Biochemist: This site on a hydrogenase maturation protease from Alphaproteobacteria mixes acidic side chains with hydrophobic ones. How does a minibinder cover the greasy surface without stranding charges away from water?

The target sequence: MLLIGYGNPGRGDDGLGPAFSETMAAKGLPSWEIDTDYQLVAEHAFDVSQHDLVVFADAEIGASVPYSFREIKPGAQEVLGSHSLVPETVLALCQTLYGAEPRAYVLGISGKDFGEVKEGLSAEAQANLAEAEGFFLDWAGKLSACTA

The starting binder: NEQEKIIRIILENILIRLRYLYRMRRRRRSKKDRRKQRKRIRAMLAVQYRLKKLLKKFRKARRKQ

Predicted structure:
């Protein structure tokens, strides 16, 4: 199983994805490969193709406090900004290039302060991160019990 | 052709990132860091190869229209 946390730790709450995946890596979860990156890129499609299940974790400015968790399918063909992809595009590349169709989820952790050049998470983002961490550990634990 | 344009952008960005990683490789000192970088480069080359094949397919399809 693969976890990819992505975002820019130097841009306030955009560091939520990396903070999440680094915490999970420190816990040493069995059966999970955990990557932390600044952005989603096309070569992630190769890594994704090597696993049966993937979770993409990032910051989300949205209606879902403290976090959202949803299953996604391949579909969107969008390059955000100059270099970044969305999870659905990574899945589309994975399917098109490798014929792989892993189960995929997005964990969107609510944040509000994507300040331009600023390190650290807002207090609200830290609370939302803690909620998302608790959810993921419980959810991932149930996956291991089912597949055992 | 919109898909083809997106793929060309992705290929250009892979090339830029490869050049950056090759210039940065001597700064990595740990065995773990070197292994992680080699794995990343391998993934980039694999995706690049398949994207180039996909572009060939789109060029062939466009010629038939």
């Amino acid at each position: 199983m693969l976890l990819i946390g992505y975002g820019n730790p130097g841009r306030g709450d955009d560091g939520l994805g990396p903070a999440f995946s680094e915490t999970m890596a420190a816990k040493g979860l069995p059966s999970w490969e955990i990557d932390t990156d600044y952005q989603l890129v096309a070569e992630h499609a190769f890594d994704v193709s090597q696993h049966d299940l993937v979770v993409f974790a990032d910051a989300e400015i949205g209606a879902s406090v403290p976090y959202s968790f949803r299953e996604i399918k391949p579909g969107a063909q969008e390059v955000l900004g100059s270099h970044s992809l969305v999870p659905e595009t990574v899945l589309a590349l994975c399917q098109t290039l490798y014929g792989a169709e892993p189960r995929a989820y997005v964990l969107g952790i609510s944040g509000k302060d994507f300040g331009e050049v600023k390190e650290g998470l807002s207090a609200e983002a830290q609370a939302n991160l803690a909620e998302a961490e608790g959810f993921f550990l419980d959810w991932a634990g149930k996956l291991s019990a089912c597949t055992a | 052709n919109e898909q083809e344009k997106i793929i060309r952008i992705i290929l250009e960005n892979i090339l830029i990132r490869l050049r950056y990683l090759y210039r940065m490789r001597r700064r990595r000192r740990s065995k773990k860091d070197r292994r992680k970088q080699r794995k990343r480069i391998r993934a980039m080359l694999a995706v690049q190869y398949r994207l180039k094949k996909l572009l060939k397919k789109f060029r062939k399809a466009r010629r038939k229209q």

Structural biologist: We can compare mutations in the binder's two main helices, each against the working design, meaning the best so far. All structures and binding effects here are computed, not measured.

Biochemist: Take V47N. Val47, in the second helix, rests against target Ala42, Glu43 and Tyr98.

Structural biologist: It is computed to be strongly unfavorable, and no reliable pose emerges. Asparagine's amide probably finds too few hydrogen-bond partners in this largely nonpolar spot.

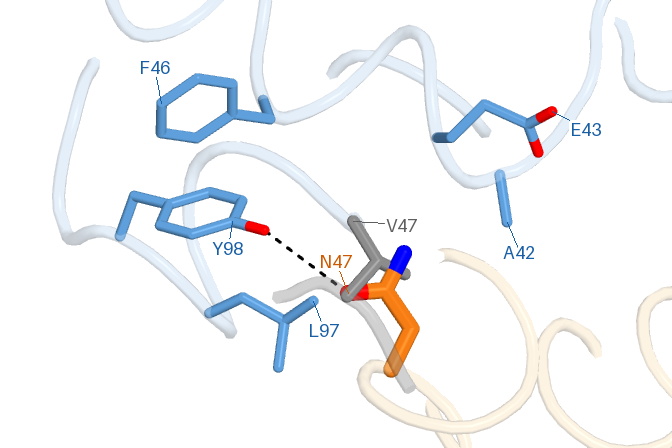
V47N near target Ala42, Glu43, Phe46 and Tyr98, with the old side chain gray, the new one orange and target residues blue. The close-ups each come from a single predicted structure, whose polar contacts are dashed; the text follows the consensus of the predictions, so the two can differ.

Biochemist: What about N13G? Asn13, in the first helix, hydrogen-bonds to the target's Ser82 backbone and His83.

Structural biologist: That is predicted to boost binding greatly, so it enters the working design. Gly13 only grazes His83, but binder Ile10 gains contact with target Val79, and binder Ile14 with target Ala42. Removing the side chain may let the helix settle closer.

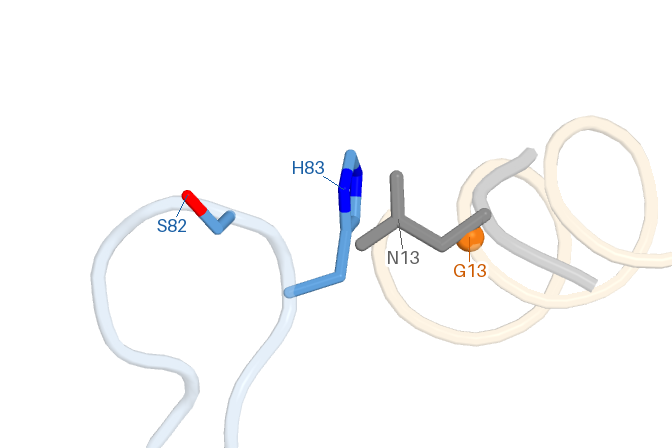
N13G beside target Ser82 and His83.

Biochemist: And R17Y? Arg17 lies against target Val41 and forms a salt bridge with Glu43.

Structural biologist: Predicted binding diminishes sharply, leaving no trustworthy pose. Tyrosine cannot supply the positive charge, and its rigid ring may fit poorly.

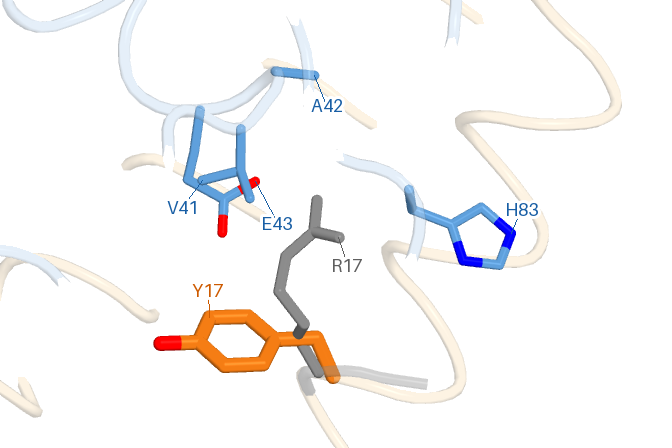
R17Y overlaid on the earlier pose, near target Val41, Ala42, Glu43 and His83.

Biochemist: Consider I10L+K36Y. Ile10 contacts target Val79 and Leu93, while Lys36, in the second helix, just brushes target Thr36.

Structural biologist: The pair is computed to be favorable, and both are carried forward. Leu10 adds target Ala42 and Leu85 to its contacts, while Tyr36 lies on target Asp35 and Asp37, hydrogen-bonding to the latter. Better hydrophobic fit, the new polar contact or both could be responsible.

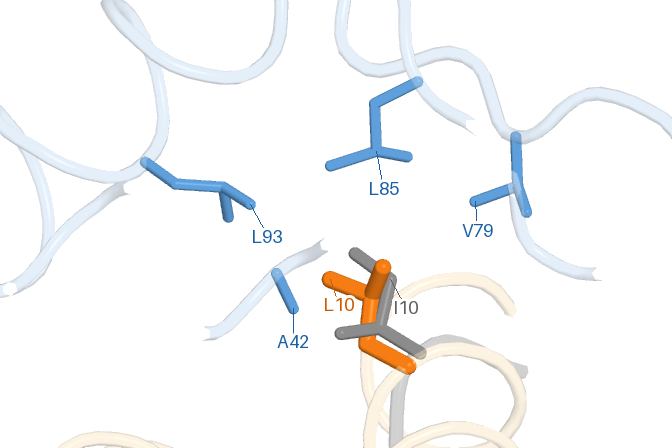
I10L among target Ala42, Val79, Leu85 and Leu93.

Biochemist: How does M44L+R59E fare? Met44 leans on target Glu43, and Arg59 has no lasting partner.

Structural biologist: Predicted binding is essentially unchanged, so neither is kept. Leu44 still meets Glu43 and Glu59 stays clear of the target, though binder Tyr36 loses its packing against target Asp37.

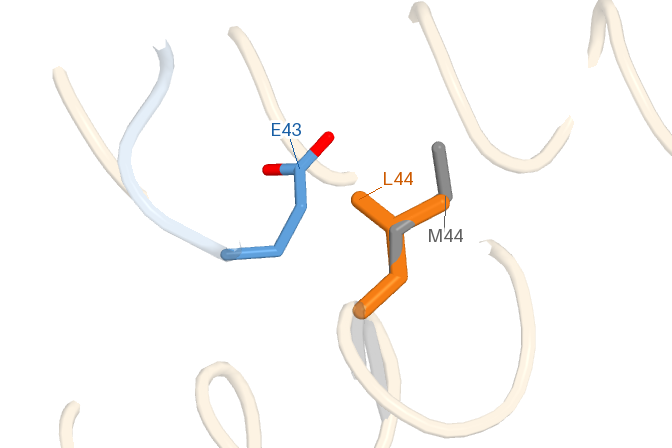
M44L beside target Glu43.

Biochemist: What happens with L54R? Leu54, further along the second helix, hardly reaches target Thr96 and Leu97.

Structural biologist: The computed effect is very unfavorable, with no dependable pose. Such slight contacts don't explain it. Perhaps leucine supports the binder's own fold, or a charge is unwelcome beside this nonpolar patch.

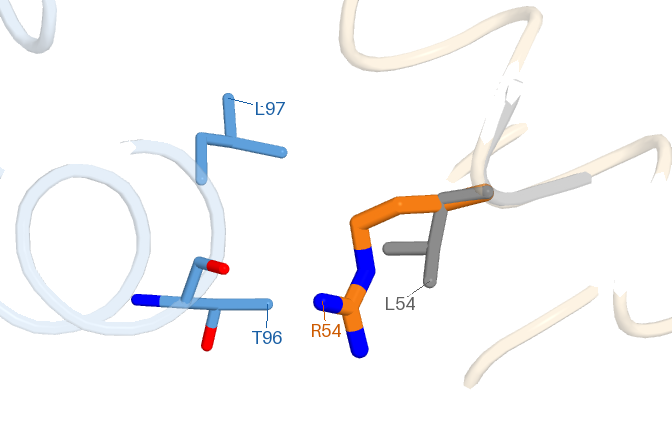
L54R overlaid on the earlier pose, near target Thr96 and Leu97.

Biochemist: Then I9T, where the first helix's Ile9 touches target Val79?

Structural biologist: It is computed to be neutral, and Ile9 stays. Threonine, also branched, keeps that contact, apparently well enough.

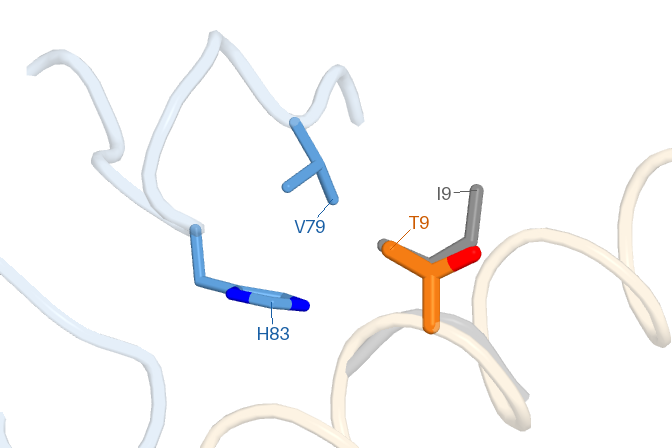
I9T near target Val79 and His83.

Biochemist: And R29I+A43S? Arg29 is in a loop without steady target contact, while Ala43 sits against target Glu43 and Phe46.

Structural biologist: Predicted binding holds level, and we keep neither. Ile29 remains unengaged, while Ser43 retains alanine's contacts and hydrogen-bonds to target Asp47. The binder's Ala46 backbone also bonds to target Tyr98, but binder Leu10 loses target Leu85, and binder Glu12 its hydrogen bond to target His83.

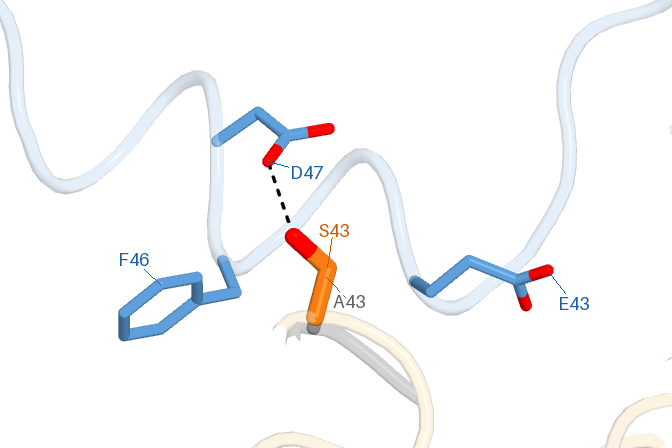
A43S beside target Glu43, Phe46 and Asp47.

Biochemist: What of R40K+M44L? Arg40 forms a salt bridge with target Asp47, and Met44 contacts target Glu43.

Structural biologist: Together they are predicted to diminish binding, so both are dropped. Leu44 keeps its contact, but Lys40 pairs with target Asp37 instead, and binder Tyr36 no longer lies on Asp35 or Asp37. The shorter lysine may be disturbing its neighbor by switching partners.

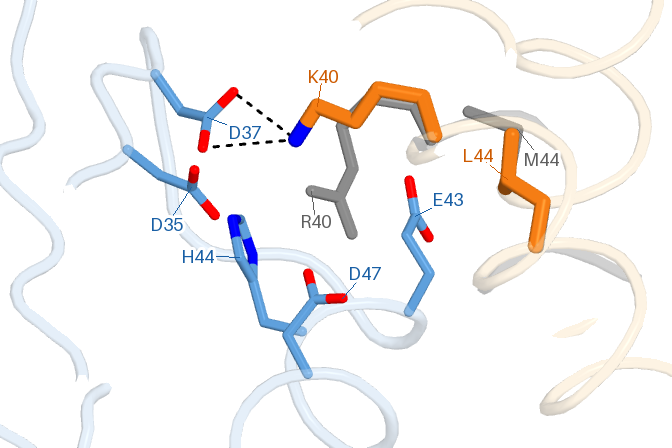
R40K+M44L near target Asp35, Asp37, Glu43, His44 and Asp47.

Biochemist: Suppose A43S comes alone, replacing the alanine against target Glu43 and Phe46.

Structural biologist: Again the computed effect is negligible, and Ala43 remains. The bond to target Asp47 returns with the same gains and losses elsewhere, which plausibly cancel.

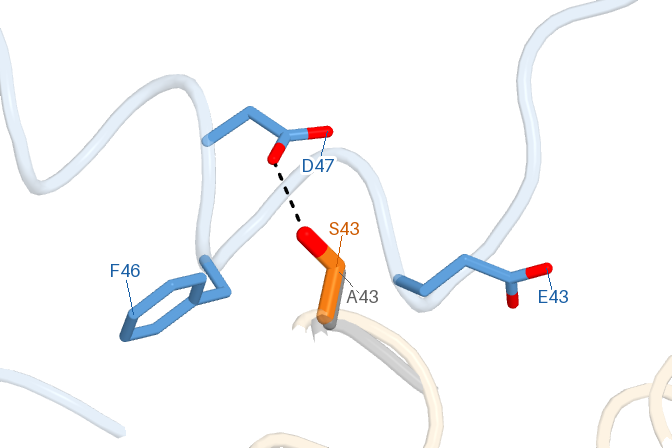
A43S with target Glu43, Phe46 and Asp47.

Biochemist: How about R17F, at the arginine contacting target Val41 and Glu43?

Structural biologist: This is computed to be highly unfavorable and yields no credible pose. Both aromatic replacements remove the salt bridge, suggesting a need for arginine's charge, flexibility or both.

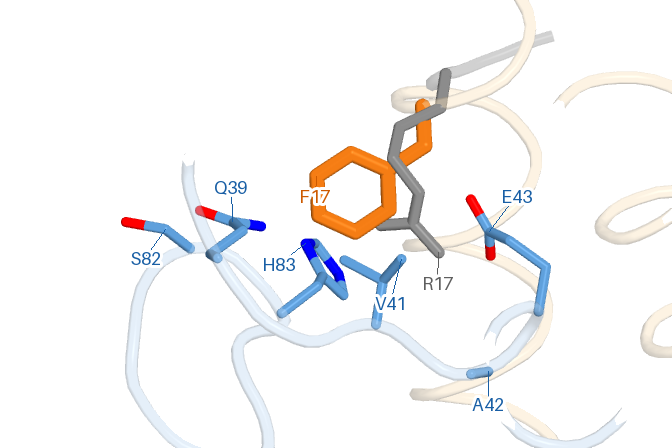
R17F overlaid on the earlier pose, near target Val41, Ala42, Glu43 and His83.

Biochemist: And M44L by itself, changing the methionine on target Glu43?

Structural biologist: No real change is predicted, so Met44 stays. Leucine preserves the contact, though binder Tyr36 slips off target Asp37. That points to R40K as the likelier cause of the earlier pair's decline.

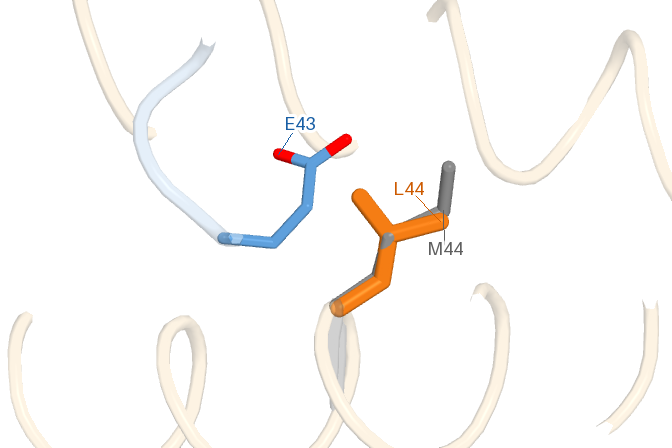
M44L against target Glu43.

Biochemist: Take I7V+R50A. Ile7 has no steady partner, while Arg50 lies against target Leu97 and Tyr98 and hydrogen-bonds to the Leu97 backbone.

Structural biologist: The pair is computed to be neutral and is not adopted. Val7 stays unengaged and Ala50 touches only Leu97, so arginine's additional contacts seem dispensable.

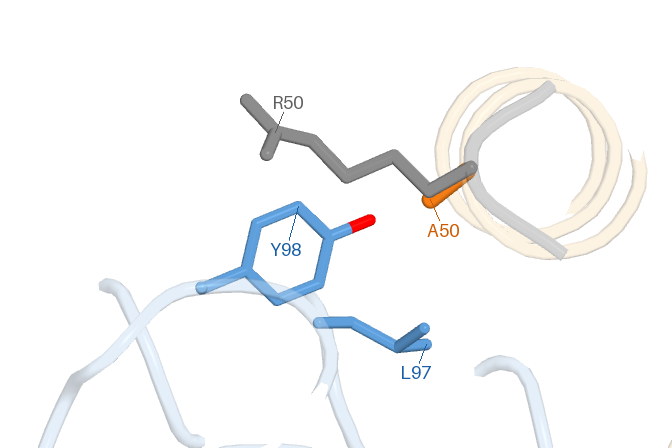
R50A near target Leu97 and Tyr98.

Biochemist: What does I6W do? Ile6, early in the first helix, meets target Gln77.

Structural biologist: Predicted binding stays about the same, and Ile6 remains. Tryptophan also reaches target Leu93, and binder Gln3 hydrogen-bonds to Gln77, but binder Leu10 loses target Val79. The larger ring may simply trade one contact for another.

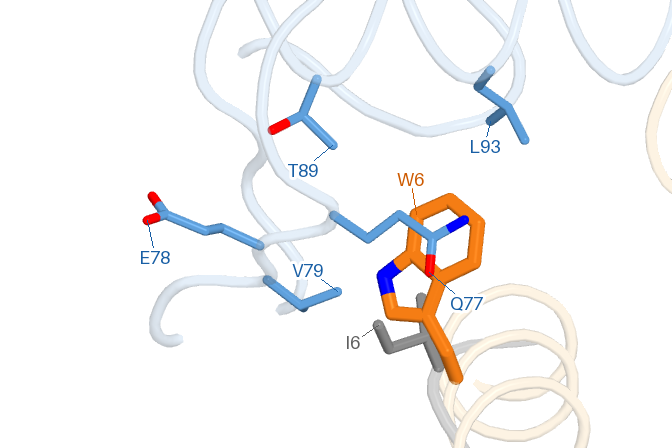
I6W near target Gln77, Val79 and Leu93.

Biochemist: And R50Q, at the arginine touching target Leu97 and Tyr98?

Structural biologist: The computed difference is negligible, so it is set aside. Glutamine contacts both without the backbone hydrogen bond, again suggesting that neither the bond nor the charge is essential.

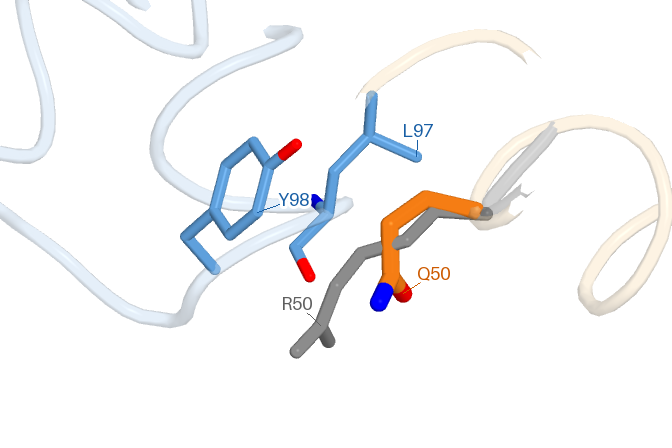
R50Q beside target Leu97 and Tyr98.

Biochemist: Consider R26K+M44L. Loop residue Arg26 has no stable target contact, and Met44 rests on target Glu43.

Structural biologist: Binding is predicted to hold steady, and neither goes forward. Lys26 finds no partner and Leu44 keeps Glu43, as expected of conservative swaps. Binder Arg17 gains packing on Glu43, while binder Tyr36 loses it on target Asp37.

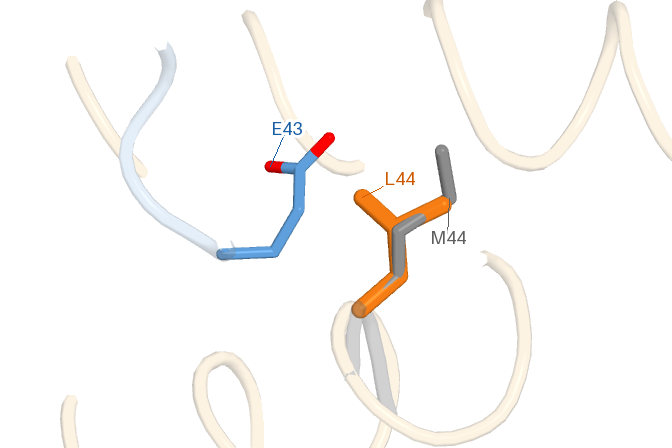
M44L next to target Glu43.

Biochemist: What about I6W+R50A, altering the contacts with target Gln77 and with Leu97 and Tyr98?

Structural biologist: It is computed to be neutral, leaving the working design unchanged. Trp6 spans target Gln77, Glu78 and Val79, and Ala50 keeps Leu97. Binder Lys32 gains a salt bridge to target Glu22, but binder Leu10 loses target Val79 and Leu85, so gains and losses may balance.

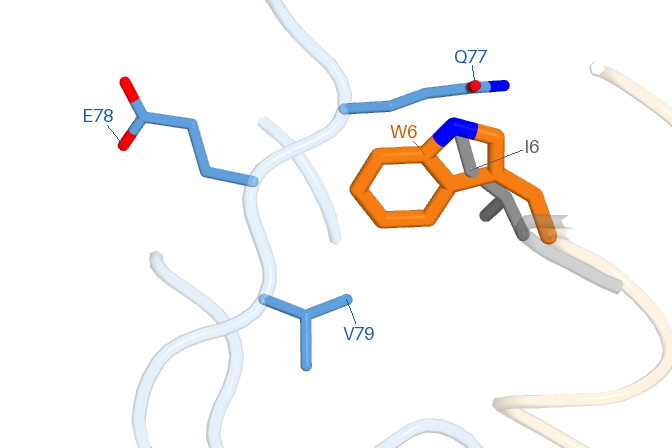
I6W alongside target Gln77, Glu78 and Val79.

Biochemist: And A46L? Binder Ala46 touches target Phe46.

Structural biologist: Predicted binding hardly moves, so alanine stays. Leucine meets the same ring, as binder Arg42 now does, but extra bulk appears to add little here.

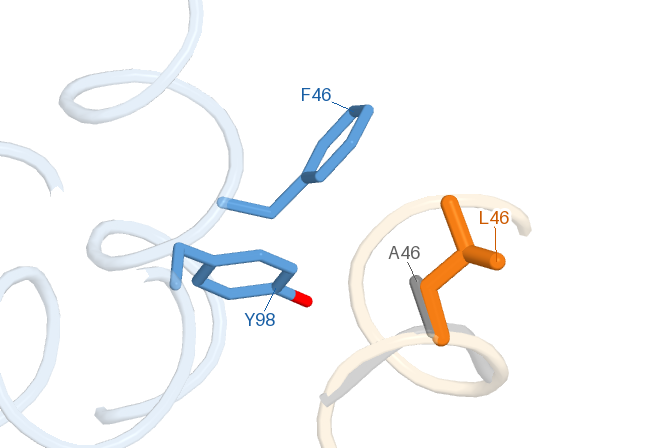
A46L near target Phe46 and Tyr98.

Biochemist: Which design comes out best overall?

Structural biologist: The one carrying I10L+N13G+K36Y. It has a confidently modelled interface and is predicted to bind far better than the start.

Its sequence: NEQEKIIRILLEGILIRLRYLYRMRRRRRSKKDRRYQRKRIRAMLAVQYRLKKLLKKFRKARRKQ

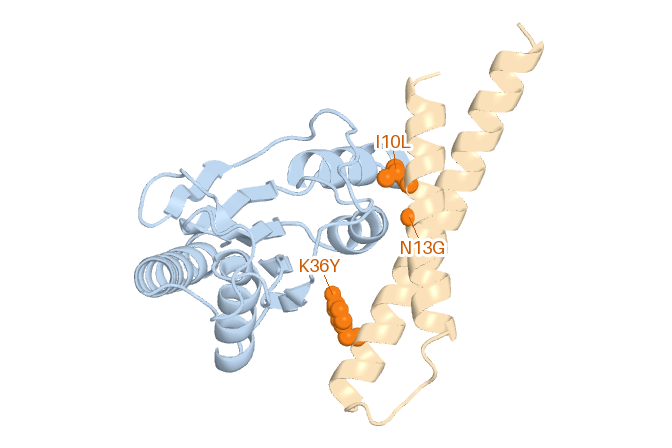
The whole final complex, with the target pale blue, the binder pale orange and side chains differing from the start as orange spheres.

Biochemist: So what does this target want from a binder?

Structural biologist: The predictions favor a nonpolar center, with binder Val47 against target Ala42, Phe46 and Tyr98, and glycine at binder position 13, probably for close approach. They favor binder Leu10 on the target's hydrophobic patch and Tyr36 on its acidic strand, though only as a tested pair. Binder Arg17 is favored opposite target Glu43, and Arg40 opposite target Asp47.

On the binder, they argue against asparagine at 47, aromatic rings at 17, arginine in place of Leu54 and probably lysine at 40. Positions 6, 9, 43, 44, 46 and 50 tolerate the substitutions tried, and extra contacts there bring no predicted gain.